# Mutations in a nanobody directed at Complexin-2

The target is Complexin-2 from Selenomonas, possibly a single domain of it: MALCYQPDQYPELLKSYMQEAYAALEHEDQHHYEMAVSKITMELKYLVKSHFLTDGEAEEMKSYFWGQVV

The starting nanobody, numbered sequentially along its chain, is: QVKLQESGGGLVQPGGSLRLSCASSVPISSFNLLGWYRQAPGKQRELVAGIDSDDDTFYADSVKGRFTISRDDAKNTVFLQMNSLTTEDTAVYYCNAIYLSADHSAAYWGQGTQVTVSS

Predicted structure:
Amino acid sequence: MALCYQPDQYPELLKSYMQEAYAALEHEDQHHYEMAVSKITMELKYLVKSHFLTDGEAEEMKSYFWGQVV
Amino acid sequence: QVKLQESGGGLVQPGGSLRLSCASSVPISSFNLLGWYRQAPGKQRELVAGIDSDDDTFYADSVKGRFTISRDDAKNTVFLQMNSLTTEDTAVYYCNAIYLSADHSAAYWGQGTQVTVSS
Repeated sequence: MALCYQPDQYPELLKSYMQEAYAALEHEDQHHYEMAVSKITMELKYLVKSHFLTDGEAEEMKSYFWGQVV
Repeated sequence: QVKLQESGGGLVQPGGSLRLSCASSVPISSFNLLGWYRQAPGKQRELVAGIDSDDDTFYADSVKGRFTISRDDAKNTVFLQMNSLTTEDTAVYYCNAIYLSADHSAAYWGQGTQVTVSS
């Protein structure tokens, strides 16, 4: 599976949630995927507030993860 | 026990509008994320719109500019205003609420309301 976002490039919570999302995609587990992407969505707010990511970067990541078909 | 109940679906012609409502049996302020998903026949369920506790919203690319999610905490209700509908919007629409804490996460779903866009 080619990864658009590499979890190792991100702080620990976001990394963990991305790993959960990718694992759920690999196992075709839609419930766990939706939960993982929900966690990503909430963590991105913190990372934008702390200036780790811009609003634009967070929006692109949200679009990517919410747009994946499990 | 959390119950979510959708209403407002129906049959509408292309270009028309519908407003969906999702009533919650518990305060919606208790959830981290509220949203609408849809599932067309033979397709996977997909996000339509979400809204968080700070009223920040996000939308699927296919509905941006046409749909608006909102919430009314006093009424324990989440809304989806759907404008400029096309046949591609035909689906069962589900309300969803997500609770996230350090050691517990839960997802709650309504039973769905059918939206049919047909000429």

All structures and binding effects here are model predictions, and experiments might show otherwise.

## Step 1: Asp55 to Ser, Tyr59 to Leu and Ser105 to Glu

The modeled complex suggests that Asp55 to Ser, Tyr59 to Leu and Ser105 to Glu together tighten binding relative to the starting design. In CDR3, Ser105 only grazes target Met35 and Lys39, whereas Glu105 lies against both and forms a salt bridge with the lysine. CDR2 positions 55 and 59 make no lasting target contact before or after. Elsewhere, binder Asn32 reaches target Met42, and binder Asp61 hydrogen-bonds to target Ser63. No single mutation can be credited, and all three enter the running best.

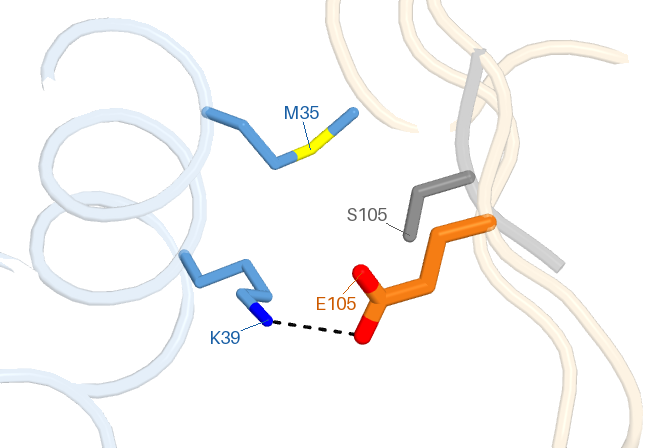
Ser105 to Glu beside target Met35 and Lys39, with the old side chain gray, the new one orange and target residues blue. Each close-up shows one of several predicted models, with close polar atoms joined by dashes; the description keeps to bonds found in a majority of the models.

## Step 2: Ile98 to Thr

The Ile98 to Thr variant behaves as an improved binder in the prediction and becomes the running best. Both side chains touch target Met35 from CDR3. Binder Leu100 gains contact with target Ser38, and binder Trp109 with target Glu34, while the Asn32 contact with target Met42 and a salt bridge from binder Asp54 to target Lys49 disappear. The smaller side chain may let its neighbors settle closer to the target helix.

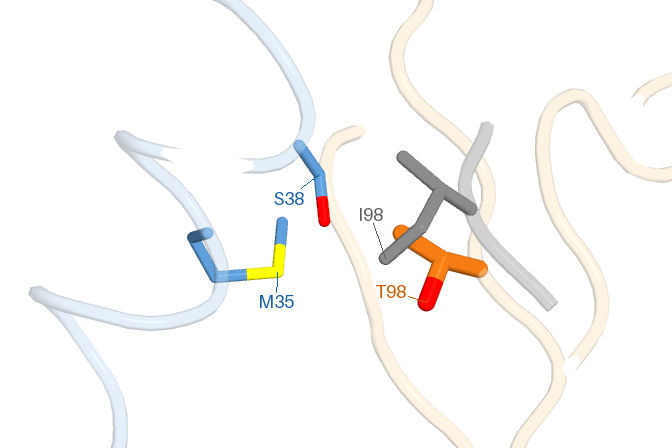
Ile98 to Thr beside target Met35 and Ser38.

## Step 3: Asp54 to Glu

With Asp54 to Glu in place, predicted binding stays about level. The longer CDR2 side chain keeps the salt bridge to target Lys45 and adds one to target Lys49. That pairing may be worth little because flexible charged side chains give up water and mobility to form it. Asp54 is retained.

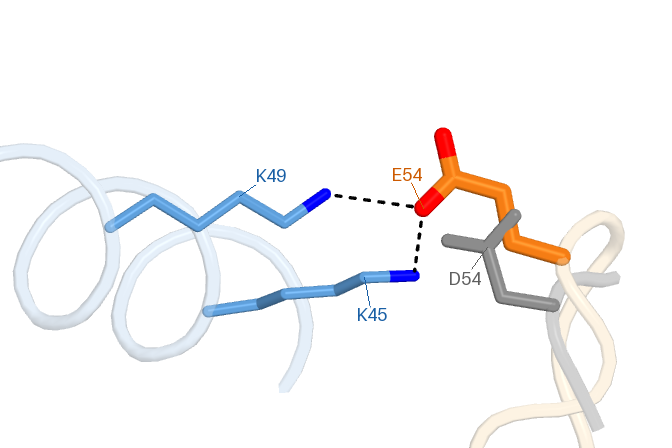
Asp54 to Glu beside target Lys45 and Lys49.

## Step 4: Ala107 to Pro

The model suggests that Ala107 to Pro greatly loosens binding compared with the running best. Ala107, in CDR3, only brushes target His31 and Met35, yet the variant cannot be placed reliably on the target. Proline restricts the backbone and removes an amide hydrogen, so it may disturb the shape of the loop. Ala107 stays.

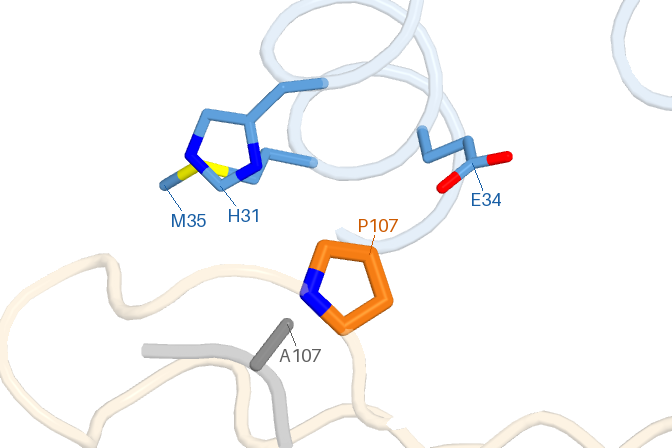
Ala107 to Pro near target His31, Glu34 and Met35.

## Step 5: Asp54 to Gln, Asp56 to Glu and Phe58 to Met

The variant combining Asp54 to Gln, Asp56 to Glu and Phe58 to Met is predicted to be a severely compromised binder, with an uncertain binding orientation. In the running best, both CDR2 aspartates pair with target Lys45, and Phe58 rests against target Lys62, Ser63 and Trp66. The mutations remove one charge, lengthen the side chain carrying the other and replace an aromatic ring. Any of these could contribute, and none is kept.

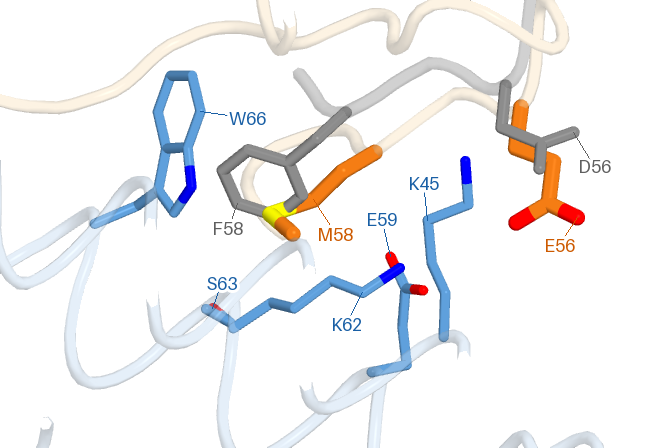
Phe58 to Met and Asp56 to Glu near target Lys45, Glu59, Lys62, Ser63 and Trp66.

## Step 6: Asp52 to His

With Asp52 to His in place, predicted binding falls sharply, and no dependable arrangement of the complex emerges. Asp52, in CDR2, forms a salt bridge with target Lys45. Histidine is bulkier and lacks the negative charge, so it probably suits this spot poorly on both grounds. Asp52 is retained.

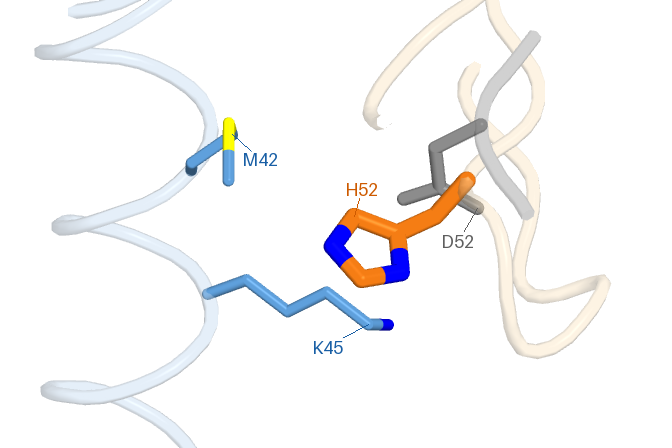
Asp52 to His beside target Met42 and Lys45.

## Step 7: Asp56 to Val, Glu105 to Trp and Ala106 to Phe

Modeling suggests that Asp56 to Val, Glu105 to Trp and Ala106 to Phe jointly make binding much weaker, leaving the nanobody's placement unresolved. The set removes the acids paired with target Lys45 and Lys39, and puts a large ring where Ala106 just reaches target Met35. Lost charge pairing and crowding in CDR3 are both plausible causes. The running best is unchanged.

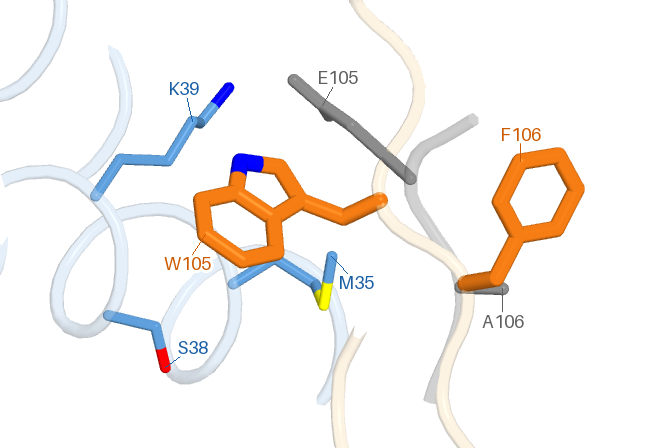
Glu105 to Trp and Ala106 to Phe near target Met35, Ser38 and Lys39, with the variant laid onto the earlier design's pose.

## Step 8: Asp52 to Tyr

The Asp52 to Tyr variant behaves as a far poorer binder in the model and is set aside. Tyrosine gives up the salt bridge to target Lys45, instead lying against target Thr41, Met42 and Lys45 and hydrogen-bonding to the Thr41 backbone. Binder Asn32 and Leu33 also gain contacts. However, framework Tyr37 loses target Glu34, and framework Arg45 and Asp61 lose their hydrogen bonds to target Gln30 and Ser63. The ring appears to win local contact while shifting the wider interface.

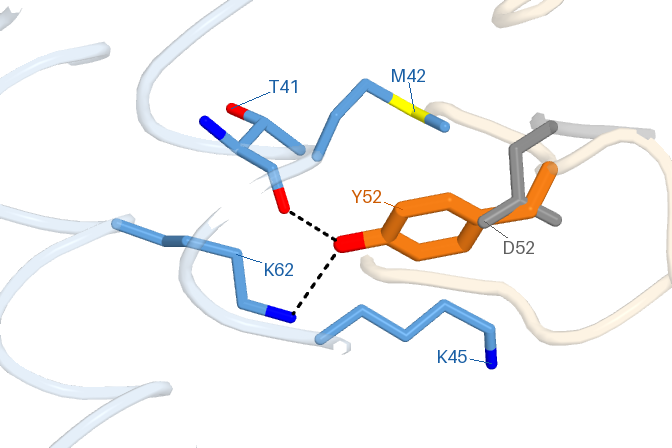
Asp52 to Tyr among target Thr41, Met42, Lys45 and Lys62.

## Step 9: Asn32 to Ser, Leu33 to Ile and Leu100 to His

With Asn32 to Ser, Leu33 to Ile and Leu100 to His in place, predicted binding drops steeply, and the model finds no trustworthy docking position. Beforehand, CDR1 Asn32 skims target Met42, Leu33 meets target Ser38, and CDR3 Leu100 covers target Ser38 and Lys39. Different branching at position 33 or greater polarity at position 100 could spoil this fit, but the effects cannot be separated. All three mutations are dropped.

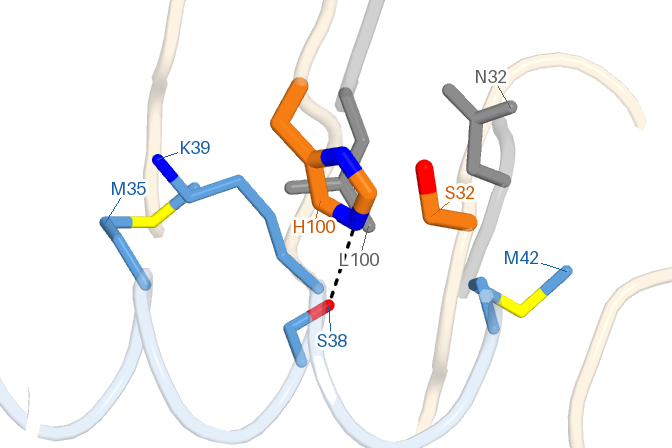
Leu100 to His and Asn32 to Ser near target Met35, Ser38, Lys39 and Met42.

## Step 10: Leu100 to Phe

The modeled complex suggests that Leu100 to Phe strengthens binding, and the variant becomes the running best. Phenylalanine keeps leucine's contacts with target Ser38 and Lys39 and extends to Met42, probably covering more nonpolar surface along the helix. Binder Asp56, Leu59 and Ala60 gain interactions with target Lys45, Lys62 and Trp66, respectively. Some contacts lapse, including binder Tyr37 with target Trp66 and the hydrogen bond from binder Arg45 to target Gln30.

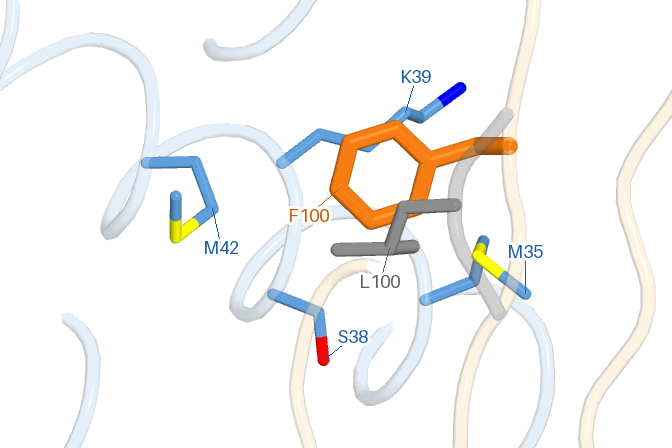
Leu100 to Phe beside target Met35, Ser38, Lys39 and Met42.

## Step 11: His104 to Tyr

The His104 to Tyr variant is predicted to be a greatly weakened binder. Neither residue makes sustained contact with the target from this CDR3 position, so the contacts do not explain the result. His104 stays.

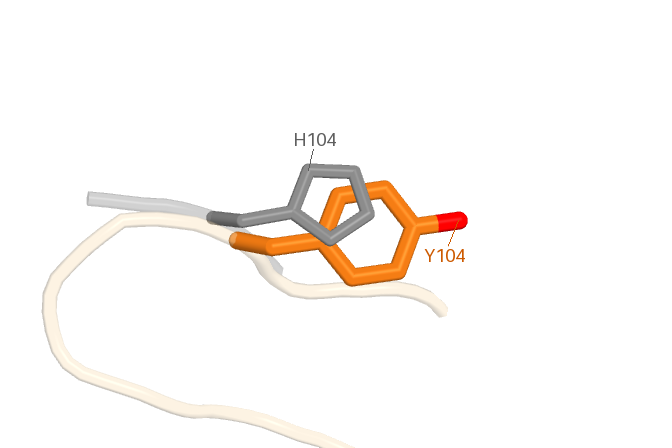
His104 to Tyr, with no target residue close enough to be drawn.

## Step 12: Gly50 to Ile, Phe100 to Trp and Glu105 to Asp

With Gly50 to Ile, Phe100 to Trp and Glu105 to Asp in place, predicted binding rises. In CDR2, Gly50 hardly reaches target Trp66, while Ile50 sits against both Trp66 and Thr41, plausibly filling an empty space. Trp100 preserves the contacts with target Ser38, Lys39 and Met42, and Asp105 those with target Met35 and Lys39. Among other shifts, binder Leu33 gains target Met42 and binder Tyr37 regains target Trp66, while binder Phe58 loses target Thr41. The improvement belongs to the set, which is carried forward whole.

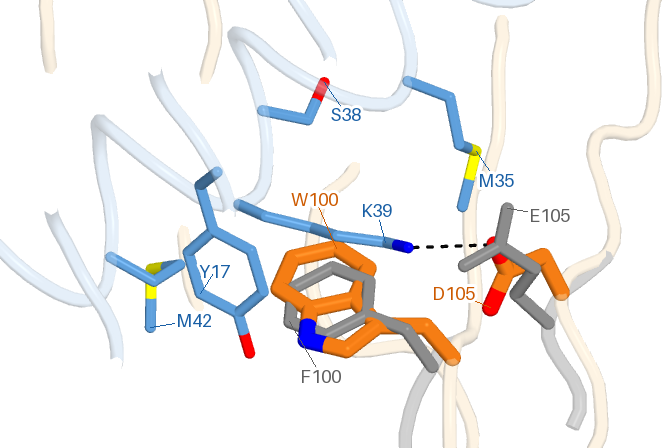
Phe100 to Trp and Glu105 to Asp near target Tyr17, Met35, Ser38, Lys39 and Met42.

## Step 13: Asp56 to Ile, Phe58 to Asn and Ala106 to Ile

The model suggests that Asp56 to Ile, Phe58 to Asn and Ala106 to Ile together loosen binding greatly, and it cannot position the variant with confidence. The set removes an acid paired with target Lys45, takes away the ring lying against target Glu59, Lys62 and Trp66, and adds bulk near target Met35. Each position has appeared in an earlier unfavorable combination, so the cause remains ambiguous. The running best stands.

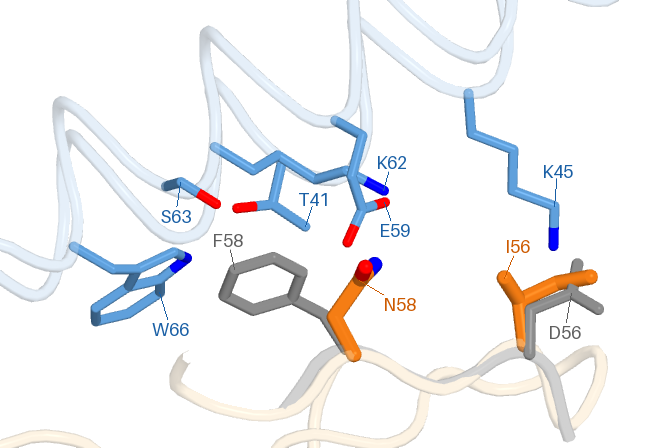
Phe58 to Asn and Asp56 to Ile near target Thr41, Lys45, Glu59, Lys62, Ser63 and Trp66, with the variant laid onto the earlier design's pose.

## Step 14: Phe58 to Ile

The Phe58 to Ile variant behaves as a badly compromised binder in the prediction and is discarded. Isoleucine keeps contact with target Lys62 but loses Glu59 and Trp66. Binder Gln44, Ile50 and Asp61 also lose interactions with target Val70, Thr41 and Ser63, and binder Asp105 comes near the like-charged target Glu20. Hydrophobicity alone seems insufficient here. A need for the broad aromatic ring would also fit the combinations containing Met58 and Asn58.

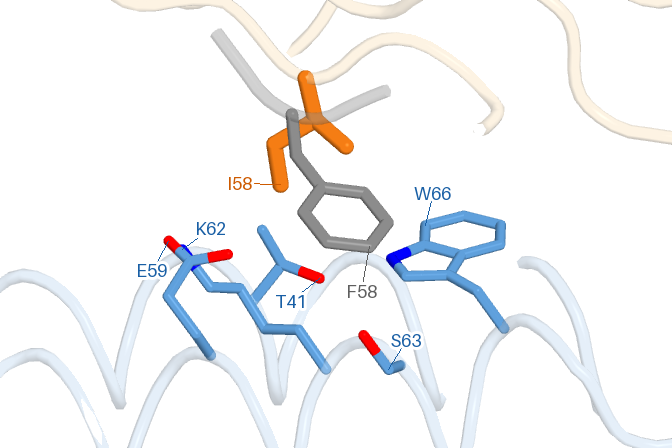
Phe58 to Ile among target Thr41, Glu59, Lys62, Ser63 and Trp66.

## Step 15: Asp105 to Ser

With Asp105 to Ser in place, predicted binding is essentially unchanged. Serine still touches target Met35 but cannot form the salt bridge to target Lys39, and binder Gln44 loses its packing against target Val70. The charge pair therefore seems dispensable in this design, which cautions against attributing the gain in step 1 to it. The running best keeps Asp105.

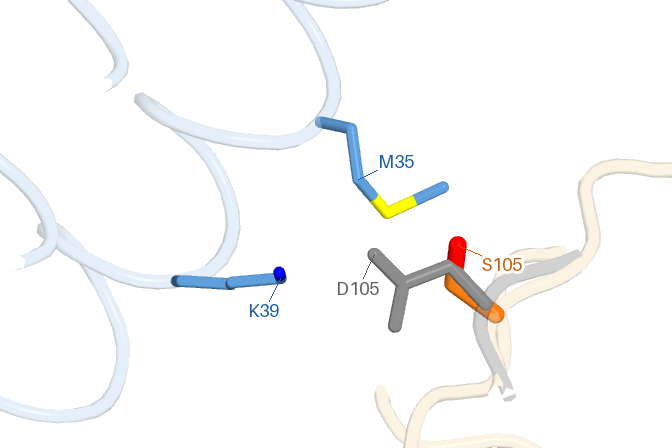
Asp105 to Ser beside target Met35 and Lys39.

## Step 16: Thr98 to Val

The modeled complex suggests that Thr98 to Val does not appreciably change binding. Valine has nearly the shape of threonine and keeps the contact with target Met35. The earlier advantage over isoleucine thus probably reflects smaller size more than the hydroxyl group. Thr98 is retained.

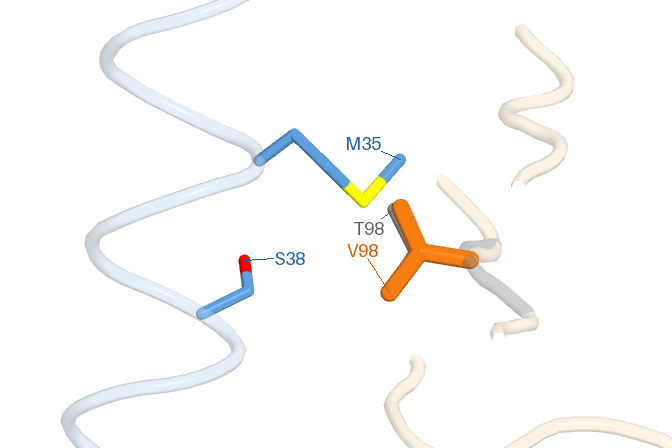
Thr98 to Val beside target Met35 and Ser38.

## Step 17: Asp52 to Leu

The Asp52 to Leu variant is predicted to be a weaker binder and is not kept. Leucine touches target Met42 and Lys45 but forfeits the salt bridge, and binder Leu33 loses target Met42. The decline is smaller than with histidine or tyrosine. All three replacements lack the negative charge, and the rings may carry a further penalty for their shape or bulk.

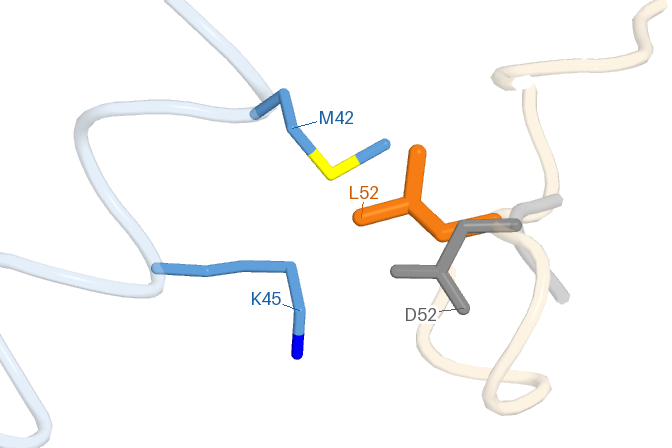
Asp52 to Leu beside target Met42 and Lys45.

## Final design

The best design overall comes from step 12 and is predicted to bind far better than the start, with a confidently modeled interface. Its net mutations are Gly50 to Ile, Asp55 to Ser, Tyr59 to Leu, Ile98 to Thr, Leu100 to Trp and Ser105 to Asp.

Its sequence is: QVKLQESGGGLVQPGGSLRLSCASSVPISSFNLLGWYRQAPGKQRELVAIIDSDSDTFLADSVKGRFTISRDDAKNTVFLQMNSLTTEDTAVYYCNATYWSADHDAAYWGQGTQVTVSS

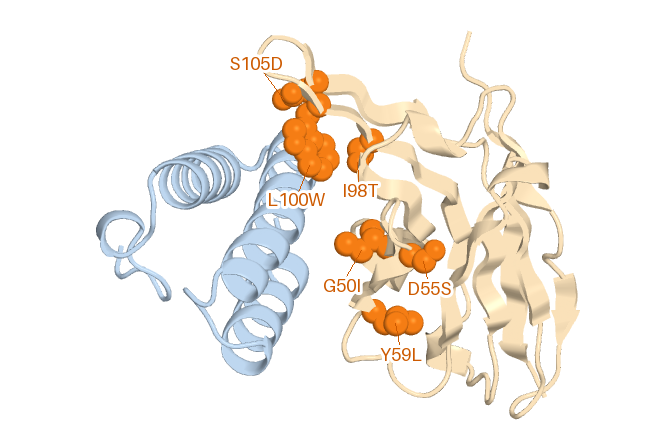
The whole final complex, with the target pale blue, the binder pale orange and side chains that differ from the start shown as orange spheres.

## What the predictions favor

Around target Lys45, the predictions favor acidic side chains at binder positions 52, 54 and 56. The evidence is strongest for Asp52. Position 54 accepts Asp or Glu, and position 56 changes only in combinations. Additional salt bridges to target Lys39 or Lys49 bring no clear benefit.

Target Trp66 is met by binder Tyr37, Leu47, Ile50 and Phe58, with the aromatic ring at 58 strongly preferred to isoleucine. Target Ser38, Lys39 and Met42 favor a large, mostly nonpolar ring at binder position 100, with Phe supported alone and Trp within a combination. Beside target Met35, a compact Thr or Val suits binder position 98. Framework Gln44, Arg45, Asp61 and Lys64 supply polar contacts to target Val70, Glu34, Ser63 and Glu59, respectively, though none is varied.

The predictions disfavor uncharged residues at binder position 52, especially rings, and loss of the ring at 58. They also disfavor Pro107 and Tyr104, although those CDR3 positions have little or no contact with the target.